# Nanobody mutations against a RelE/ParE family toxin

The target is a type II toxin-antitoxin system RelE/ParE family toxin from the PVC group.

Target sequence: MKIVMAKKSYMAVKKVRQFIEAQPDGVQAEYIKIVEQLEQDGRLVEPYGKKLDKGLFEMRLRRGRQVRVLYFYQEKDCVIGVHAFVKKTQKTPLKEMKQALKVMTMLKRGEYDE

Starting nanobody, numbered sequentially: QVQLQESGGGLVQPGGSLRLSCAASGFNINYSAMSWVRQAPGEGREWVSSIQWILGNTYYADSVKGRFTIARDNVKNTLYLLMDSLKSDDTAVYYCARETAGFGSGRYSYWGQGTQVTVSS

Here is the predicted structure of the unmutated complex.
């Protein structure tokens, strides 16, 4: 039997952690499962994940509420969730993209402080 | 496969010191929030100390502040707990734990097997 090592370590900034912890248990349970898959496989595929512009990706939680977590890859083995929101439209709103890009940029520069 | 293995426990006199180690495999300890949690005989688990991933901020339970130091070694992928001025109340099994990815403190997905610390005269 082959033992498969996790390919990535996923972490989330404080605002994402607080947002997820405020969601119903079903959303939290789904988040745990999808994050485990992301860590094990190193990526998410549709319908669980979607590539966006400018190096951002979208995690899709659908149990009970339509929650999105925007994330990016940093270095070889790190995935960072930087923004979470409740989906109200089919298209990711520009304001959500801009917030995620701001946090991503600060993290890449080593300037992010929680 | 995430694995955590503690070592360094033992029998020590009050006022003594120990260094616990937690060897991690299957993930990079630098990108995880890690904690030490202890359990005394007949009691529930008690959080002891944590180290966060972003700035490496450290946090301690009031009962151990000023006596215990949490640290990590990214080259060895190892978490440490330096324990000084040990008291009999510190007698417990000490566990290394990885916080559930993407959550705050208080939720753990992976635990080591534990290492026994006994403080007695």
């Amino acid at each position: 039997m082959k033992i498969v090592m996790a390919k990535k370590s996923y972490m989330a900034v404080k605002k994402v952690r607080q947002f997820i912890e405020a969601q119903p248990d079903g959303v939290q349970a789904e988040y745990i499962k999808i994050v485990e898959q992301l860590e094990q496989d190193g990526r998410l595929v549709e319908p669980y994940g979607k590539k966006l512009d400018k190096g951002l990706f979208e995690m899709r939680l659908r149990r009970g509420r339509q929650v999105r977590v925007l994330y990016f890859y940093q270095e070889k083995d790190c995935v960072i969730g930087v923004h979470a929101f409740v989906k109200k439209t089919q298209k990711t709103p520009l304001k959500e993209m801009k917030q995620a890009l701001k946090v991503m940029t600060m993290l890449k520069r080593g300037e992010y402080d929680e | 496969q995430v694995q955590l293995q503690e070592s360094g426990g033992g029998l020590v006199q009050p006022g003594g010191s120990l260094r616990l180690s937690c060897a991690a495999s299957g993930f990079n300890i630098n990108y995880s929030a890690m904690s030490w949690v202890r359990q005394a005989p007949g009691e529930g688990r008690e959080w002891v100390s944590s180290i966060q991933w972003i700035l490496g901020n450290t946090y301690y339970a009031d009962s151990v502040k000023g006596r215990f130091t949490i640290a990590r070694d990214n080259v060895k992928n190892t978490l440490y707990l330096l324990m000084d001025s040990l008291k009999s109340d510190d007698t417990a099994v000490y566990y290394c734990a990885r916080e559930t990815a993407g959550f705050g403190s208080g939720r753990y997905s992976y635990w080591g097997q534990g290492t026994q610390v006994t403080v007695s005269s």

All structures and binding changes are computational predictions, unconfirmed by measurement.

## Candidate 1

The first binder mutations are asparagine 57 to threonine and glycine 104 to leucine: predicted binding worsens sharply against the starting design, the initial reference. There, binder Gly104 in CDR3 hydrogen-bonds through its backbone to target Glu21, while binder Asn57 makes no steady contact. The candidate cannot be placed confidently.

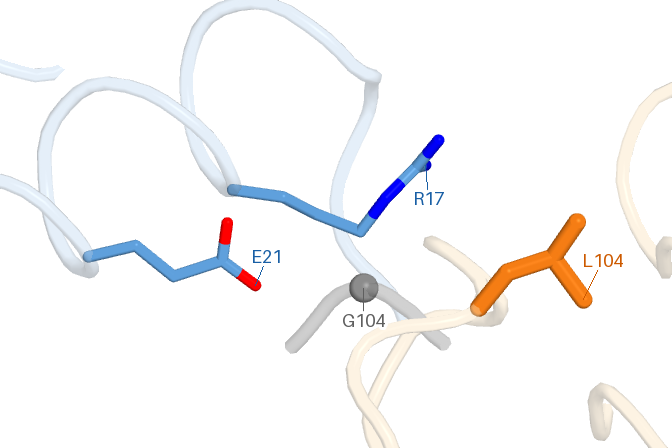
Glycine 104 to leucine, overlaid on the reference pose, with the old residue gray, the new orange, and target Arg17 and Glu21 blue. These views use one predicted model apiece and draw its polar contacts as dashes; the discussion ignores those that don't recur across predictions.

## Candidate 2

With tryptophan 53 to phenylalanine and glycine 104 to proline, predicted binding suffers greatly. No reliable pose emerges. The smaller ring may weaken CDR2 packing against target Met11 and Ile80, and proline lacks a backbone hydrogen to donate to target Glu21.

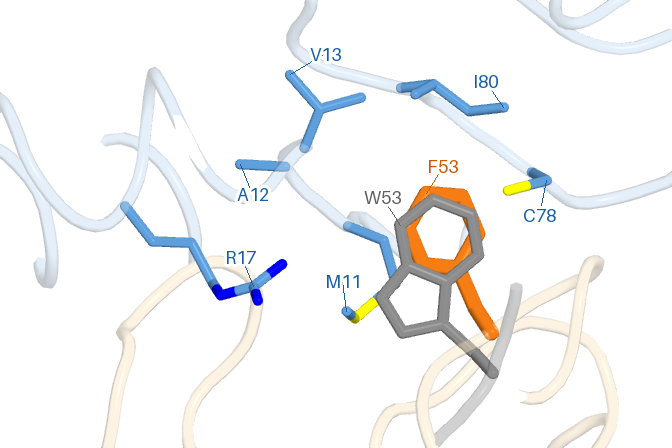
Tryptophan 53 to phenylalanine, with target Met11, Cys78 and Ile80.

## Candidate 3

One would expect glycine 104 to asparagine with arginine 107 to lysine to weaken binding. Both alter CDR3 hydrogen-bonding sites, which engage target Glu21 and Gln28, respectively. The new pose is too uncertain to show whether either bond survives.

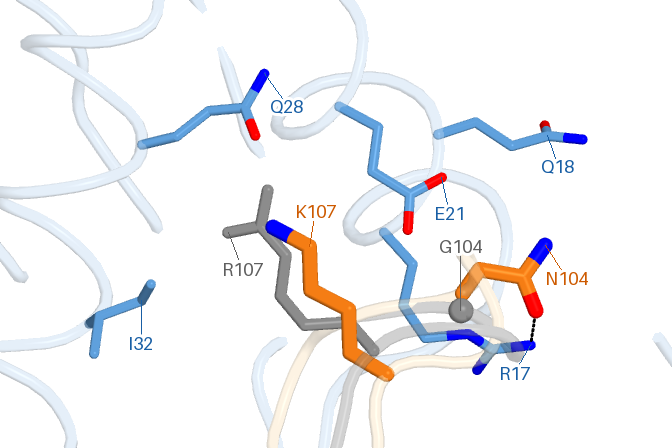
Glycine 104 to asparagine and arginine 107 to lysine, with target Glu21 and Gln28.

## Candidate 4

Modelled with tyrosine 31 to leucine and tryptophan 53 to phenylalanine, the nanobody seems a much weaker binder. In the reference, its CDR1 Tyr31 lies against target Met11, Asp77 and Cys78 and hydrogen-bonds to Glu75. Shrinking both aromatics around target Met11 may loosen this patch, although no dependable pose confirms it.

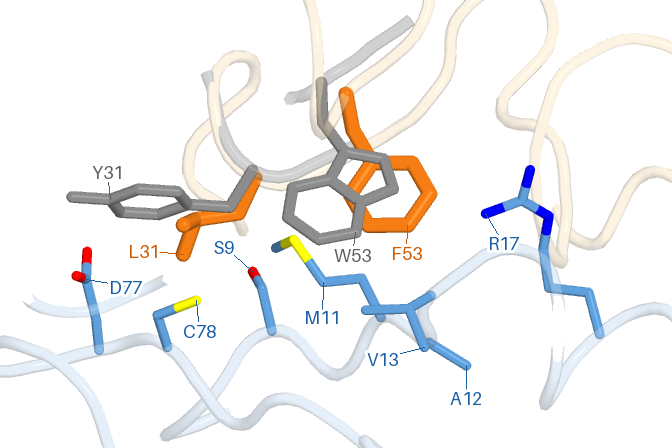
Tyrosine 31 to leucine and tryptophan 53 to phenylalanine, overlaid near target Met11 and Asp77.

## Candidate 5

The mutations here are arginine 98 to histidine and glycine 102 to lysine: computed binding falls steeply. The pose is unresolved. Mostly neutral histidine would probably lose the salt bridge to target Glu39, and lysine may crowd the spot where the binder's backbone bonds to target Tyr31.

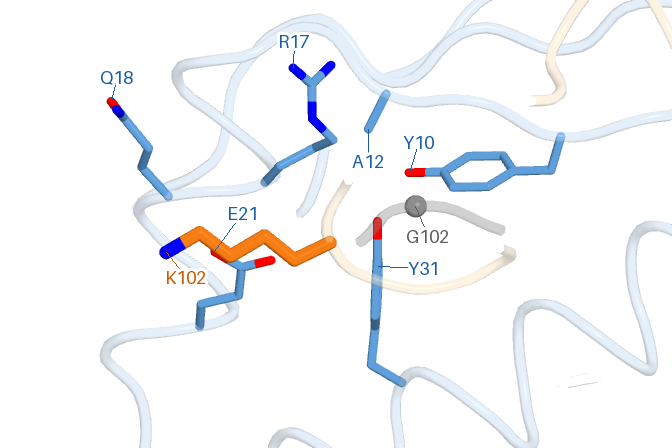
Glycine 102 to lysine, overlaid near target Tyr10 and Tyr31.

## Candidate 6

For tryptophan 53 to arginine and arginine 107 to threonine, predicted binding deteriorates markedly. Without a credible pose, the causes are conjectural: arginine brings charge toward hydrophobic target Met11 and Ile80, and threonine may not reach target Gln28.

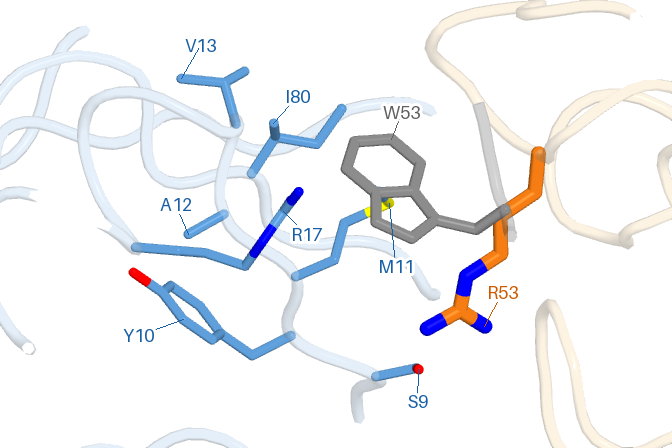
Tryptophan 53 to arginine, with target Met11 and Ile80.

## Candidate 7

Phenylalanine 103 to tyrosine with glycine 104 to asparagine is expected to bind far more weakly than the reference. Binder Phe103 nestles among target Ile20, Glu21, Gln28, Tyr31 and Ile32, where an added hydroxyl may fit poorly. The placement is uncertain, however, and the neighbouring mutation may contribute.

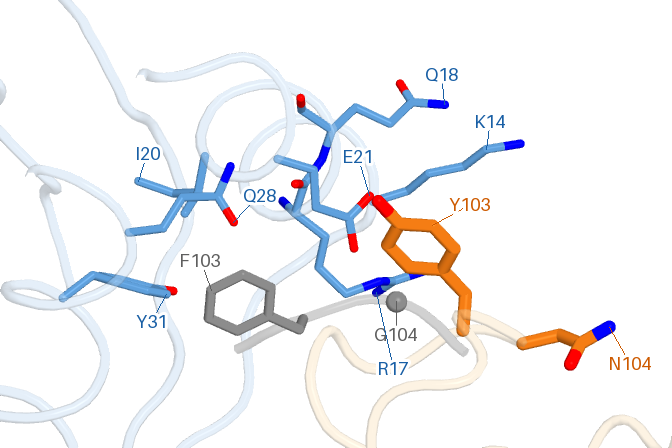
Phenylalanine 103 to tyrosine and glycine 104 to asparagine, overlaid near target Ile20, Glu21 and Tyr31.

## Candidate 8

The model carrying phenylalanine 27 to asparagine and isoleucine 54 to methionine appears a much poorer binder. In the reference, binder Phe27 only grazes target Ser9, while binder Ile54 rests against target Tyr112 and Glu114. Altered CDR1 shape or CDR2 packing could be responsible, but no trustworthy pose distinguishes them.

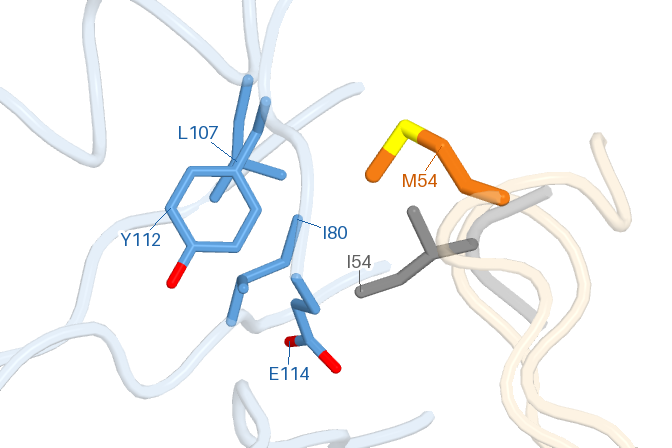
Isoleucine 54 to methionine, with target Tyr112 and Glu114.

## Candidate 9

Next come asparagine 28 to aspartate and glycine 102 to serine: predicted binding worsens greatly. Binder Asn28 hydrogen-bonds to target Asp77, which aspartate would plausibly repel. Serine may disturb the backbone bond to target Tyr31, though the new geometry is undetermined.

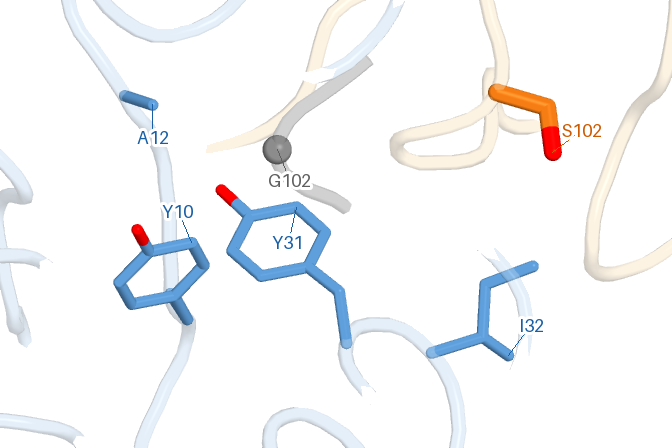
Glycine 102 to serine, overlaid near target Tyr31 and Ile32.

## Candidate 10

With threonine 100 to arginine and serine 105 to arginine, predicted binding improves. Binder Thr100 merely brushes target Ile32, whereas Arg100 packs against it and forms a salt bridge with target Glu36. Binder position 105 makes no steady contact before or after. Arginine's long stem and charged tip seem suited to this helix, although neither mutation is tested alone. Both enter the new reference.

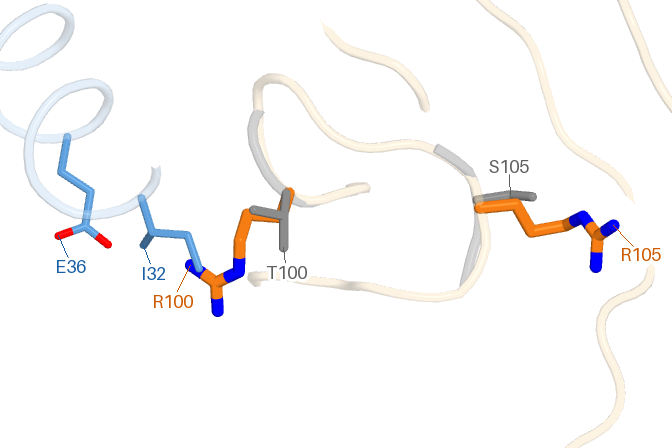
Threonine 100 to arginine and serine 105 to arginine, with target Ile32 and Glu36.

## Candidate 11

One would expect glutamine 52 to tyrosine with glycine 102 to tryptophan to weaken binding severely. Binder Gln52 only skims target Arg17, while binder Gly102 approaches target Tyr31 closely enough for a backbone bond. Tryptophan may be too bulky there, but the complex cannot be modelled confidently.

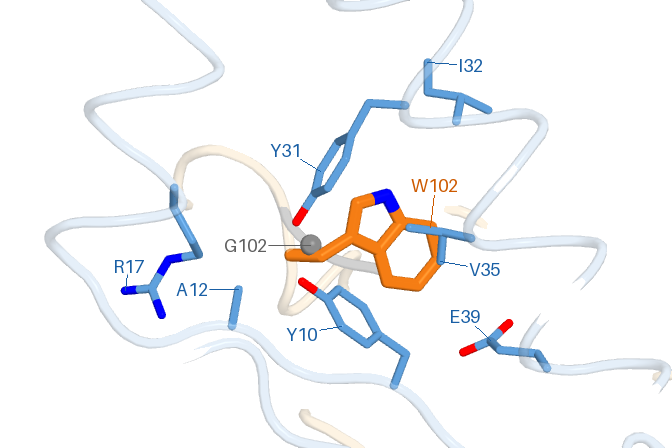
Glycine 102 to tryptophan, with target Tyr10, Tyr31 and Val35.

## Candidate 12

Modelled with tyrosine 31 to isoleucine and tryptophan 53 to leucine, the nanobody seems a weaker binder. Its residue 31 keeps target Ser9 but loses Asp77 and Cys78, and its residue 53 loses target Ile80 and scarcely reaches Met11. Binder Ile54 gains packing against target Met11, apparently too little to replace the broad rings.

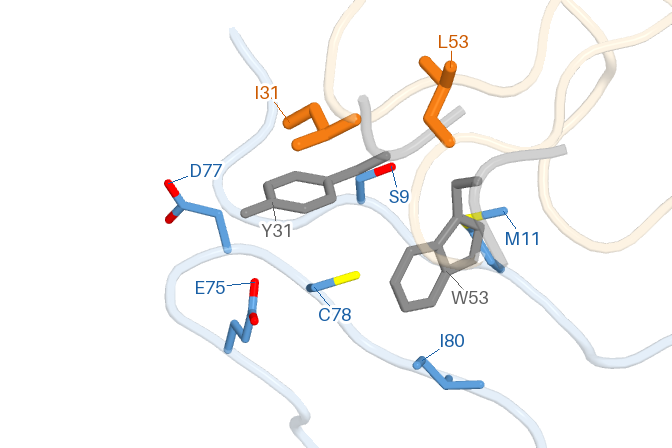
Tyrosine 31 to isoleucine and tryptophan 53 to leucine, with target Ser9, Met11 and Cys78.

## Candidate 13

The mutations here are glycine 56 to lysine and glutamate 99 to asparagine: computed binding improves. Neither position steadily touches the target before or after, but the pose shifts. Binder Gln52 gains packing against target Arg17, and binder Trp53 exchanges target Ile80 for Ser9 and Cys78. Binder Tyr31 leaves target Cys78, and binder Gly102 loses its bond to target Tyr31. These mixed changes do not clearly explain the gain. Both mutations join the reference.

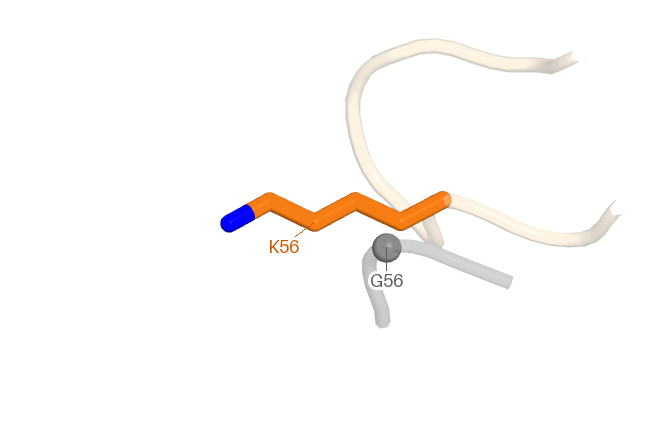
Glycine 56 to lysine, with no target residue close enough to draw.

## Candidate 14

For alanine 101 to glutamate and phenylalanine 103 to arginine, predicted binding suffers heavily. Binder Ala101 sits against target Tyr10, and binder Phe103 among residues including target Ile20, Tyr31 and Ile32. Burying charges at these largely nonpolar sites is probably costly, though no reliable pose is available.

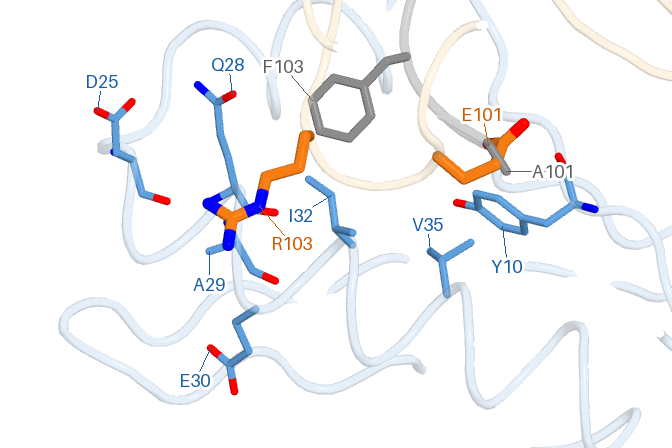
Alanine 101 to glutamate and phenylalanine 103 to arginine, overlaid near target Tyr10, Gln28 and Ile32.

## Candidate 15

Isoleucine 54 to methionine with alanine 101 to leucine is expected to bind far less tightly. In the current reference, binder Ile54 contacts target Met11, Cys78 and Ile80. Flexible methionine may fit less snugly, and leucine may crowd target Tyr10. The resulting arrangement is uncertain.

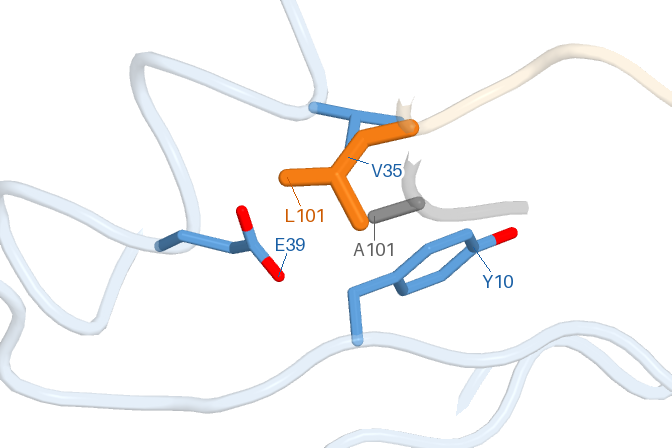
Alanine 101 to leucine, overlaid near target Tyr10, Val35 and Glu39.

## Candidate 16

The model carrying glycine 104 to glutamine and arginine 107 to tyrosine appears a weaker binder. Its Gln104 keeps the backbone bond to target Glu21 and adds a hydrogen bond to target Arg17, so a side chain can fit here. Binder Tyr107 retains packing against target Gln28 and Ile32, but loses arginine's hydrogen bond to Gln28 and salt bridge with target Asp25. Those losses may outweigh the added bond.

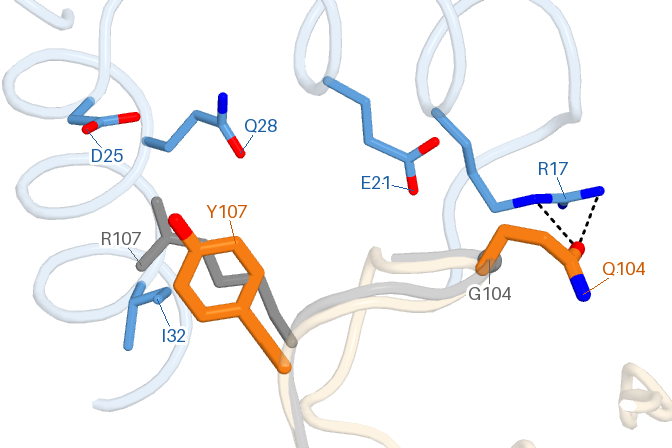
Glycine 104 to glutamine and arginine 107 to tyrosine, with target Arg17, Glu21, Asp25 and Gln28.

## Candidate 17

Next come alanine 101 to tryptophan and phenylalanine 103 to proline: predicted binding drops sharply. No convincing pose is found. Tryptophan may overfill the space beside target Tyr10, while proline removes the ring lodged against the target's helices and constrains CDR3.

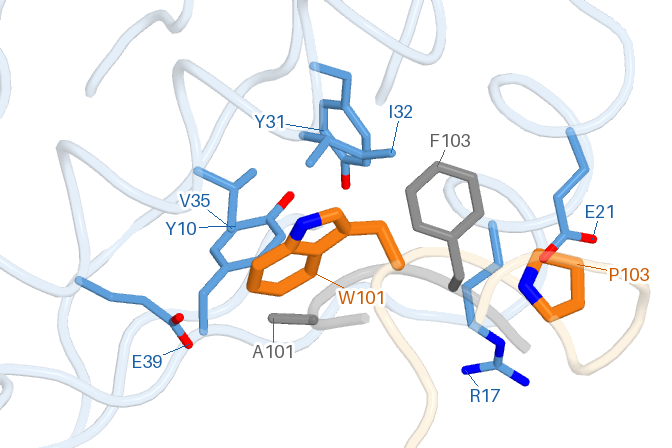
Alanine 101 to tryptophan and phenylalanine 103 to proline, overlaid near target Tyr10, Tyr31 and Ile32.

## Final design and target preferences

Candidate 13 is the best overall, carrying glycine 56 to lysine, glutamate 99 to asparagine, threonine 100 to arginine and serine 105 to arginine. It is predicted to bind far better than the start, with a moderately confident interface.

Final sequence: QVQLQESGGGLVQPGGSLRLSCAASGFNINYSAMSWVRQAPGEGREWVSSIQWILKNTYYADSVKGRFTIARDNVKNTLYLLMDSLKSDDTAVYYCARNRAGFGRGRYSYWGQGTQVTVSS

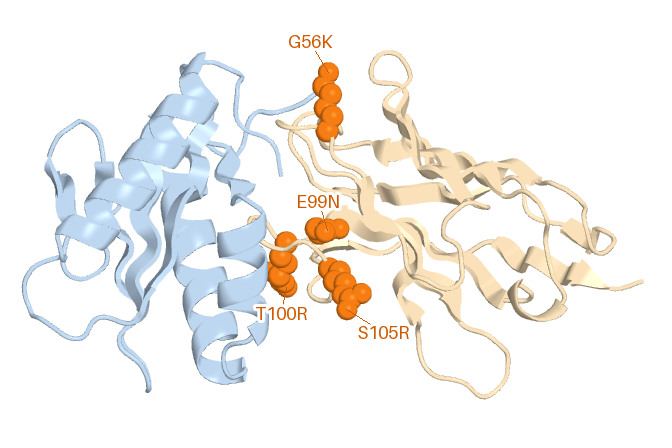
The final complex, with the target pale blue, the binder pale orange and the mutated side chains as orange spheres.

Against the target's helices, the predictions favor a CDR3 with phenylalanine at 103 and arginines at 100 and 107, which pair with target Glu36 and Asp25. They also favor small residues between them: Ala101 against target Tyr10, Gly102, and Gly104 with its backbone bonded to target Glu21.

In CDR2, they favor aromatic Trp53 and branched Ile54 over the target's strand patch of Met11, Cys78 and Ile80. Binder Gln52, Leu55 and Tyr59 extend the interface across target Lys14, Arg17, Tyr112 and Glu114.

The predictions disfavor enlarging binder positions 101, 102 or 104, replacing Phe103 or Arg107, and shrinking or charging Trp53. Because every mutation is tested in a pair, these single-position preferences remain inferences.